# Mutating a minibinder against a calcium-binding protein from Roseicella aquatilis

Target sequence: MRADMANQTWTGTAGADLVNKSLSTDAWTMNGLAGNDTLYGGKGNDVINGGAGNDYIGGGAGYDTLSGGSGNDTIIASSGGSIIDGGSGRDRFLGGAGTDTFRFSNNSTSADGTGSDHVMGFTPGVDKIALFANSWNPGSSFEISQSSVNANLFYVKVFDEGHDWTDTIAVGVKSGDGAVTASDIIWA

Starting binder sequence: MKIEIKDENNQAQLKFFAEILALQYGDYYLDDFKFEDGILYIKLSNGKILKFTKDEIYKLIED

All structures and outcomes described here were predicted by a model, and none was measured in an experiment.

## Phenylalanine in place of Gln13, asparagine in place of Asp63

The binder's Gln13 lay in its first helix and Asp63 at its C-terminus. The starting design had no reliable pose, so neither had assignable contacts. Once both mutations were introduced, the binder was predicted to bind more tightly and became the incumbent, the design to beat.

Phe13 rested against the target's Asn20 and Tyr40, while Asn63 only grazed its Asn36. The aromatic ring probably supplied an anchor, although the mutations were not tested separately.

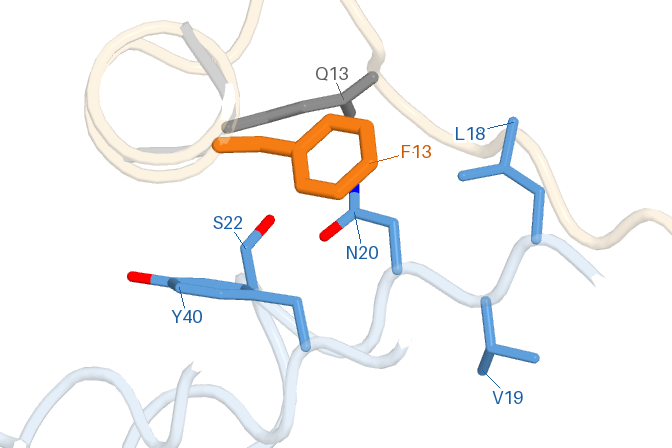
Phenylalanine in place of Gln13 near target Asn20 and Tyr40, with the old side chain gray, the new one orange and target residues blue. In every panel, a dashed line is a polar contact in that particular model; the text follows the consensus of the predictions, so the two can differ.

## Leucine in place of Glu19, tryptophan in place of Leu23

In the binder's first helix, Glu19 touched target Ile76 and Leu94, and Leu23 touched target Leu94 and Met120. The mutant was classed as reducing predicted affinity and was dropped.

Leu19 kept the same partners. Trp23 retained Met120 but exchanged Leu94 for Thr74 and Arg92, so its large ring may have fitted this patch less comfortably.

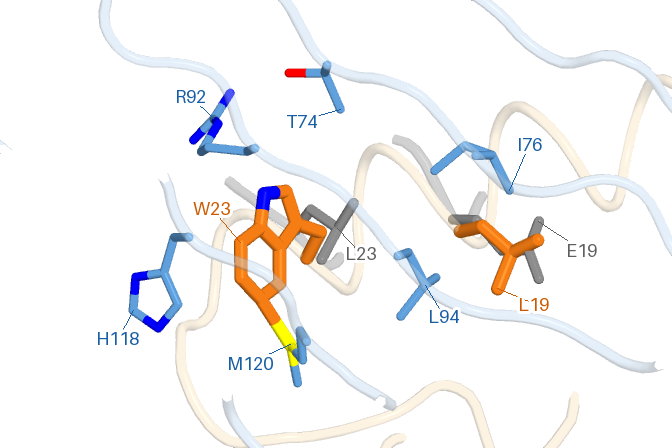
Leucine in place of Glu19 and tryptophan in place of Leu23, near target Ile76, Arg92, Leu94 and Met120.

## Glutamate in place of Ile5, aspartate in place of Lys6

Ile5, in the binder's first strand, leaned on target Leu18, and Lys6 just beyond it made a backbone hydrogen bond to target Asn20. Against the incumbent, this mutant was predicted to be better, and both mutations were kept.

Glu5 reached both Leu18 and Asn20. Asp6 paired its backbone with Asn20, touched target Lys21 and hydrogen-bonded to the target backbone from Ser22 to Ser24. A short carboxylate is well suited to capping a loop's backbone amides, and removing a positive charge beside Lys21 may also have helped.

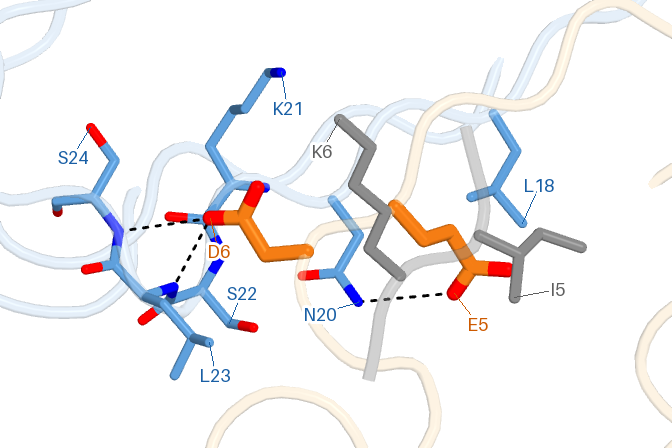
Glutamate in place of Ile5 and aspartate in place of Lys6, beside target Leu18 and Asn20 through Ser24.

## Tryptophan in place of Met1, leucine in place of Tyr28

The binder's N-terminal Met1 touched target Ala16 and Asp17, and its loop residue Tyr28 brushed target Met120. With these mutations, modelled binding weakened and the incumbent stayed.

Trp1 lay on target Leu18, and Leu28 remained marginal. The binder's Lys2 lost its contacts with target Trp10, Thr11 and Thr13, suggesting that the bulky ring had disturbed the start of the strand.

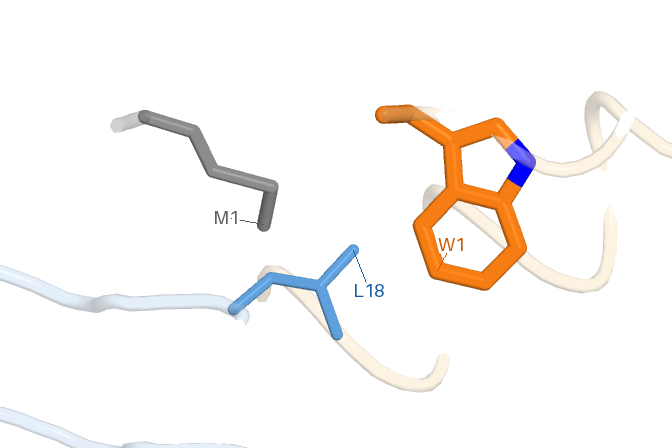
Tryptophan in place of Met1 near target Leu18, with the old binder overlaid on the new pose.

## Isoleucine in place of Glu5, aspartate in place of Glu8

Glu5 sat against target Leu18 and Asn20, while Glu8, in the following binder loop, hardly reached Asn20. The prediction classed this pair as affinity-reducing, and it was discarded.

Ile5 kept both partners and Asp8 had no lasting contact, but the binder's Glu4 stopped packing on target Lys21. This polar edge may prefer glutamate at position 5, though the contacts explained little.

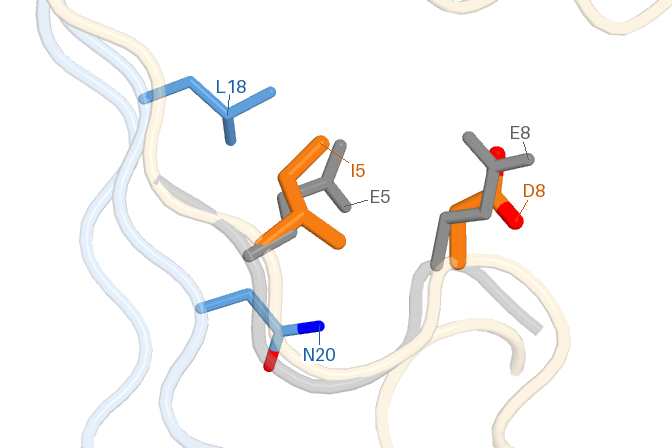
Isoleucine in place of Glu5 and aspartate in place of Glu8, near target Leu18 and Asn20.

## Lysine in place of Glu4, leucine in place of Phe13

The binder's Glu4 paired its backbone with target Leu18 and Asn20, hydrogen-bonded to Trp10 and formed a salt bridge with Lys21. Phe13 touched target Asn20 and Tyr40. The mutant was predicted to be far worse than the incumbent.

Lys4 held no stable contact, and Leu13 lost Tyr40. Repulsion from Lys21 could have unseated the strand, but either mutation might have been responsible for the decline.

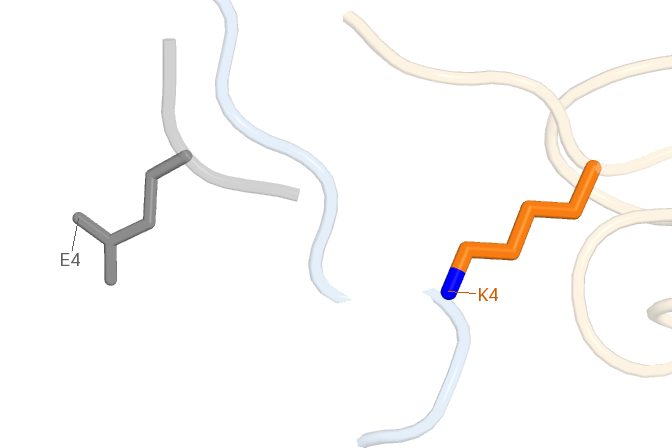
Lysine in place of Glu4, with the old binder overlaid on the new pose and no target residue near enough to draw.

## Arginine in place of Phe13, valine in place of Ile20

Phe13 bridged target Asn20 and Tyr40, and Ile20, further along the binder helix, sat on target Tyr56 and Ile76. Once both were replaced, predicted binding became much weaker.

Val20 kept its partners, whereas Arg13 reached only Asn20. Losing the aromatic contact with Tyr40 was the likelier cause, although the smaller valine may have contributed.

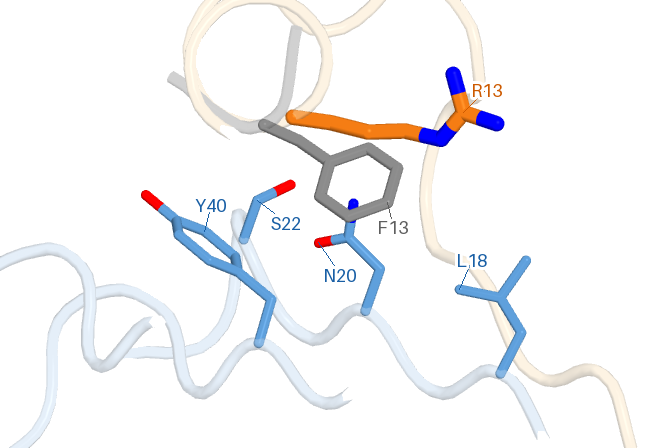
Arginine in place of Phe13, near target Asn20 and Tyr40.

## Leucine in place of Phe16, phenylalanine in place of Tyr29

Phe16, on the binder's first helix, covered target Thr38, Tyr40, Tyr56, Ile57, Gly58 and Ile76. The binder's loop residue Tyr29 lay against target Leu94, Met120, Gly121 and Lys174, hydrogen-bonding to the Gly121 backbone. This mutant was classed as strongly reducing predicted affinity.

Leu16 retained only Tyr40 and Ile76, and Phe29 kept its packing but lost the hydrogen bond. Both losses plausibly mattered. A flat ring can lie close over a glycine in a sheet, which branched leucine does less well.

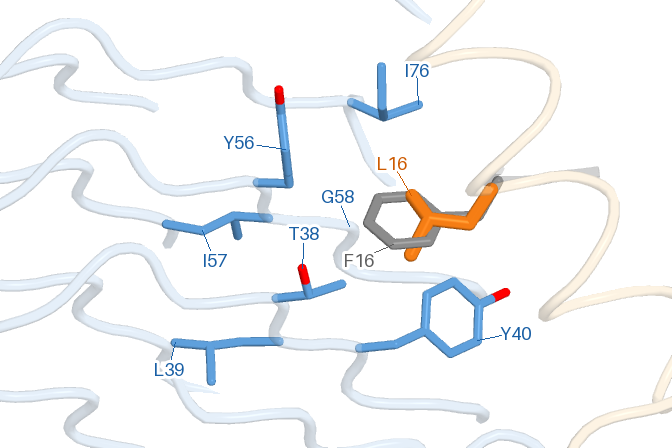
Leucine in place of Phe16, near target Thr38, Tyr40, Tyr56, Gly58 and Ile76.

## Arginine in place of Met1, methionine in place of Gln24

Met1 touched target Ala16 and Asp17, while Gln24, in the binder's first helix, skimmed target Tyr56 and Thr74. The computed comparison favored this mutant, which became the incumbent.

Arg1 made only glancing contacts with target Thr13, Ala16 and Asp17, but Met24 settled on Tyr56. The binder's Asp6 also gained a salt bridge with target Lys21. Methionine suits an aromatic surface and arginine complements a nearby aspartate, so either could have helped.

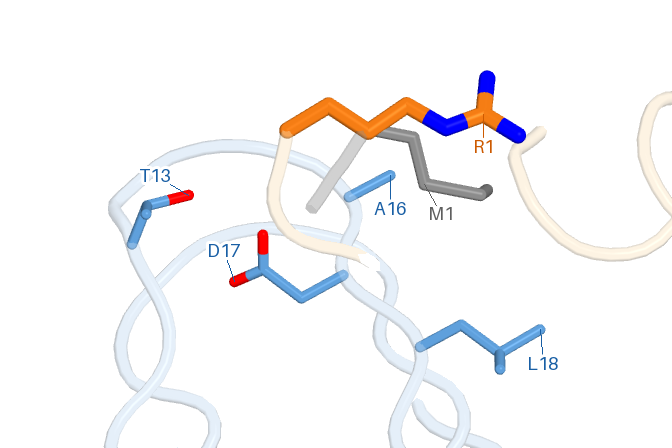
Arginine in place of Met1, near target Thr13, Ala16 and Asp17.

## Aspartate in place of Tyr29, threonine in place of Ile61

Tyr29 occupied the target patch around Leu94, Met120 and Gly121. Ile61, in the binder's second helix, touched target Thr38 and Tyr56. With both mutations, the binder was expected to bind more weakly and was set aside.

Asp29 touched only target Lys174, and Thr61 exchanged Tyr56 for target Leu18. A small charged group probably could not replace the ring's packing and hydrogen bond.

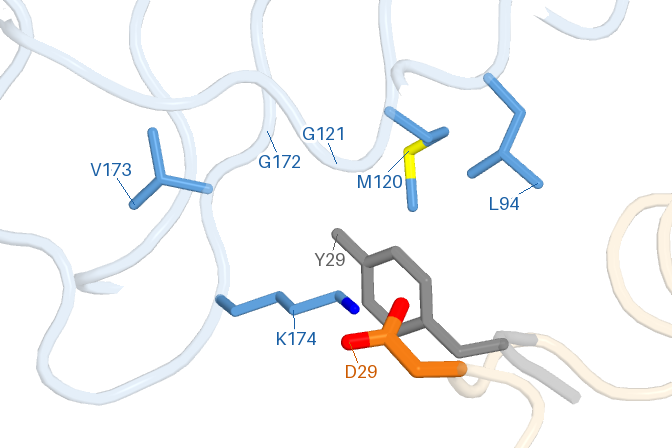
Aspartate in place of Tyr29, near target Leu94, Met120, Gly121 and Lys174.

## Lysine in place of Glu4, lysine in place of Ile61

Glu4 tied the binder strand to target Trp10, Leu18, Asn20 and Lys21, and Ile61 rested on target Thr38 and Tyr56. The predicted effect was a large reduction in affinity.

Lys4 again had no persistent partner, and Lys61 touched only Leu18. The binder's Lys2 also let go of target Trp10 and Thr11, as in the earlier Lys4 mutant, suggesting that the strand had come loose.

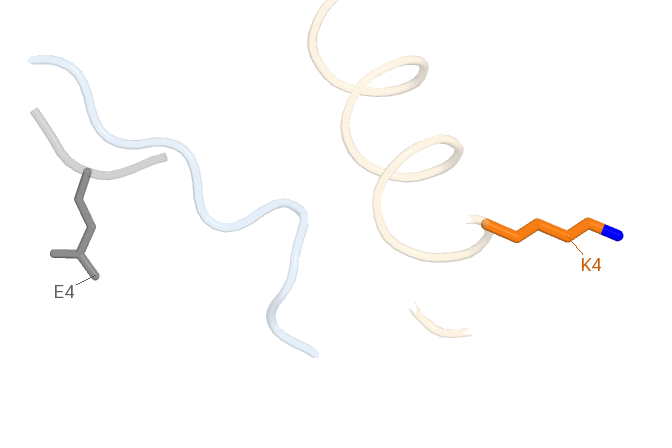
Lysine in place of Glu4, with the old binder superimposed on the new pose and no target residue close enough to show.

## Glutamate in place of Gln11, aspartate in place of Tyr29

Gln11, early in the binder's first helix, had no steady target contact, whereas Tyr29 spanned target Leu94, Met120, Gly121 and Lys174. The mutant was modelled as worse than the incumbent.

Glu11 also stayed clear of the target, and Asp29 again kept only Lys174. With its companion mutation outside the interface, the loss of Tyr29 was the most likely explanation.

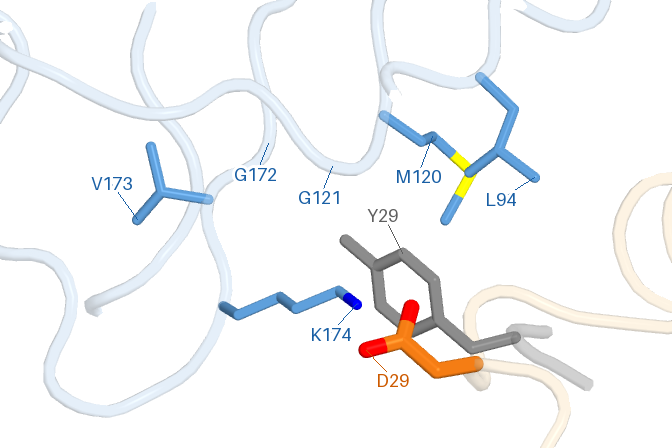
Aspartate in place of Tyr29, beside target Leu94, Met120, Gly121 and Lys174.

## Tyrosine in place of Glu8, serine in place of Asn10

In the loop before the binder's first helix, Glu8 grazed target Asn20 and Asn10 touched target Ser22. Once these were replaced, predicted binding weakened.

Tyr8 found no partner. Ser10 hydrogen-bonded to Ser22, but the binder's Glu5 and Asp6 lost hydrogen bonds to Asn20 and Ser22, respectively. The new bond may have come at the expense of the surrounding network.

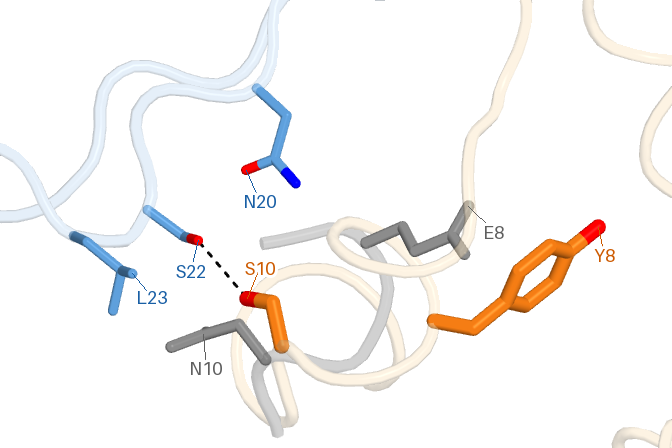
Tyrosine in place of Glu8 and serine in place of Asn10, near target Asn20, Ser22 and Leu23.

## Glutamine in place of Glu4, alanine in place of Ile61

Glu4 bonded to target Trp10, Lys21 and the strand backbone, while Ile61 covered target Thr38 and Tyr56. This pair was classed as sharply lowering predicted affinity.

Gln4 lost all steady contact despite its similar size, and Ala61 made only a backbone hydrogen bond to Thr38. Since neutral glutamine detached just as lysine had, position 4 probably needed the negative charge itself. Lost packing at position 61 may have added to the cost.

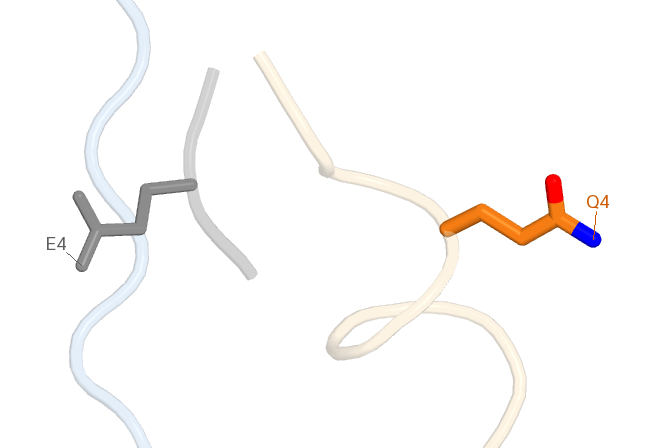
Glutamine in place of Glu4, with the old binder overlaid on the new pose and no target residue within drawing range.

## Leucine in place of Asn10, leucine in place of Phe13

The binder's Asn10 touched target Ser22, and its Phe13 touched target Asn20 and Tyr40. The prediction placed this mutant far below the incumbent.

Leu10 had no lasting contact, and Leu13 again missed Tyr40. Hydrophobic character alone seemed insufficient at position 13, although losing Asn10 may also have hurt.

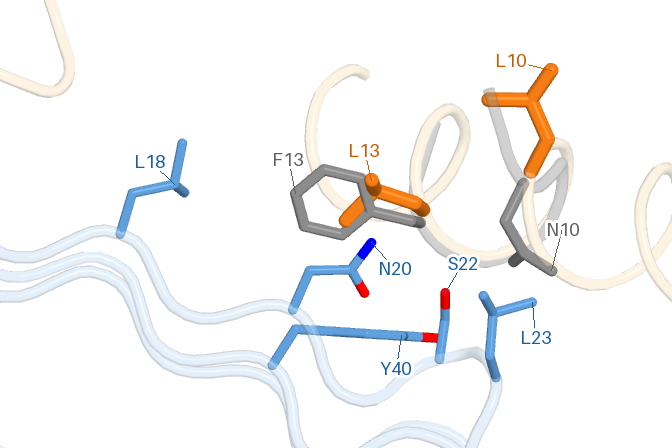
Leucine in place of both Asn10 and Phe13, near target Asn20, Ser22 and Tyr40.

## Isoleucine in place of Glu5, asparagine in place of Phe13

Glu5 touched target Leu18 and hydrogen-bonded to target Asn20, while Phe13 lay on Asn20 and Tyr40. With these mutations, the binder was predicted to be much weaker.

Ile5 kept the packing but not the hydrogen bond. Asn13 gained a hydrogen bond to Asn20 yet lost Tyr40. Every replacement of Phe13 had now lost that contact, which pointed to a need for the ring.

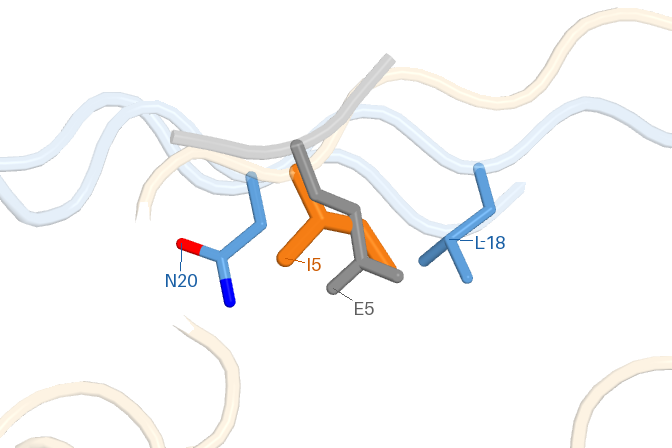
Isoleucine in place of Glu5, near target Leu18 and Asn20.

## Leucine in place of Phe17, valine in place of Ile61

Phe17, in the binder's first helix, lightly touched target Leu18 and Thr38, and Ile61 sat on target Thr38 and Tyr56. The mutant was classed as roughly neutral for predicted affinity, and the incumbent stayed.

Leu17 remained peripheral, and Val61 kept Tyr56 while losing Thr38. These conservative mutations apparently preserved enough nonpolar contact.

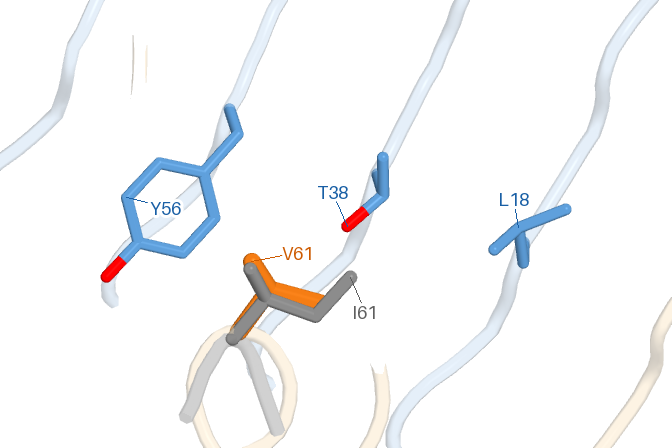
Valine in place of Ile61, near target Leu18, Thr38 and Tyr56.

## What this target wants from a binder

The best design carried Arg1, Glu5, Asp6, Phe13, Met24 and Asn63. It had a confidently modelled interface and was predicted to be far better than the start.

Final binder sequence: RKIEEDDENNQAFLKFFAEILALMYGDYYLDDFKFEDGILYIKLSNGKILKFTKDEIYKLIEN

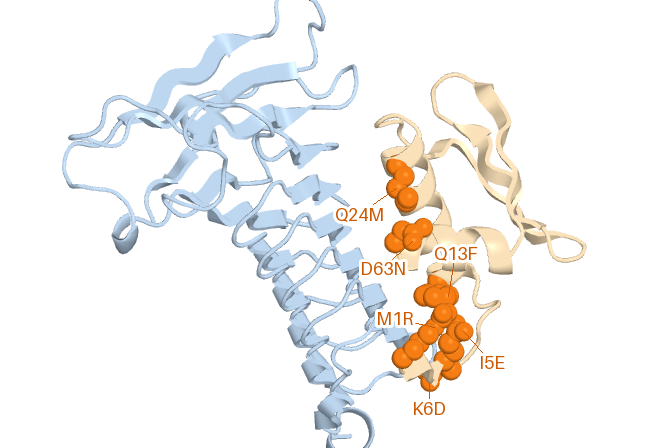
The final complex, with the target pale blue, the binder pale orange and side chains that differ from the start as orange spheres.

Mutations always came in pairs, so preferences at single positions remain inferences. The predictions favored a binder strand paired with target Leu18 and Asn20 and followed by an acidic turn. Binder Glu4 engaged target Trp10 and Lys21, Glu5 bonded to Asn20, and Asp6 capped the target loop from Ser22 to Ser24.

They also favored three aromatic anchors on the binder: Phe13 against target Tyr40, Phe16 across the sheet around Tyr56 and Gly58, and Tyr29 beside Met120 with a hydrogen bond to Gly121. Medium-sized nonpolar side chains at binder positions 20, 23, 24 and 61 filled in around them, with valine tolerated at 61.

The predictions argued against removing the charge at binder position 4, replacing the anchors with nonaromatic residues, or placing tryptophan at position 1 or 23. A new hydrogen bond did not appear to make up for lost aromatic packing.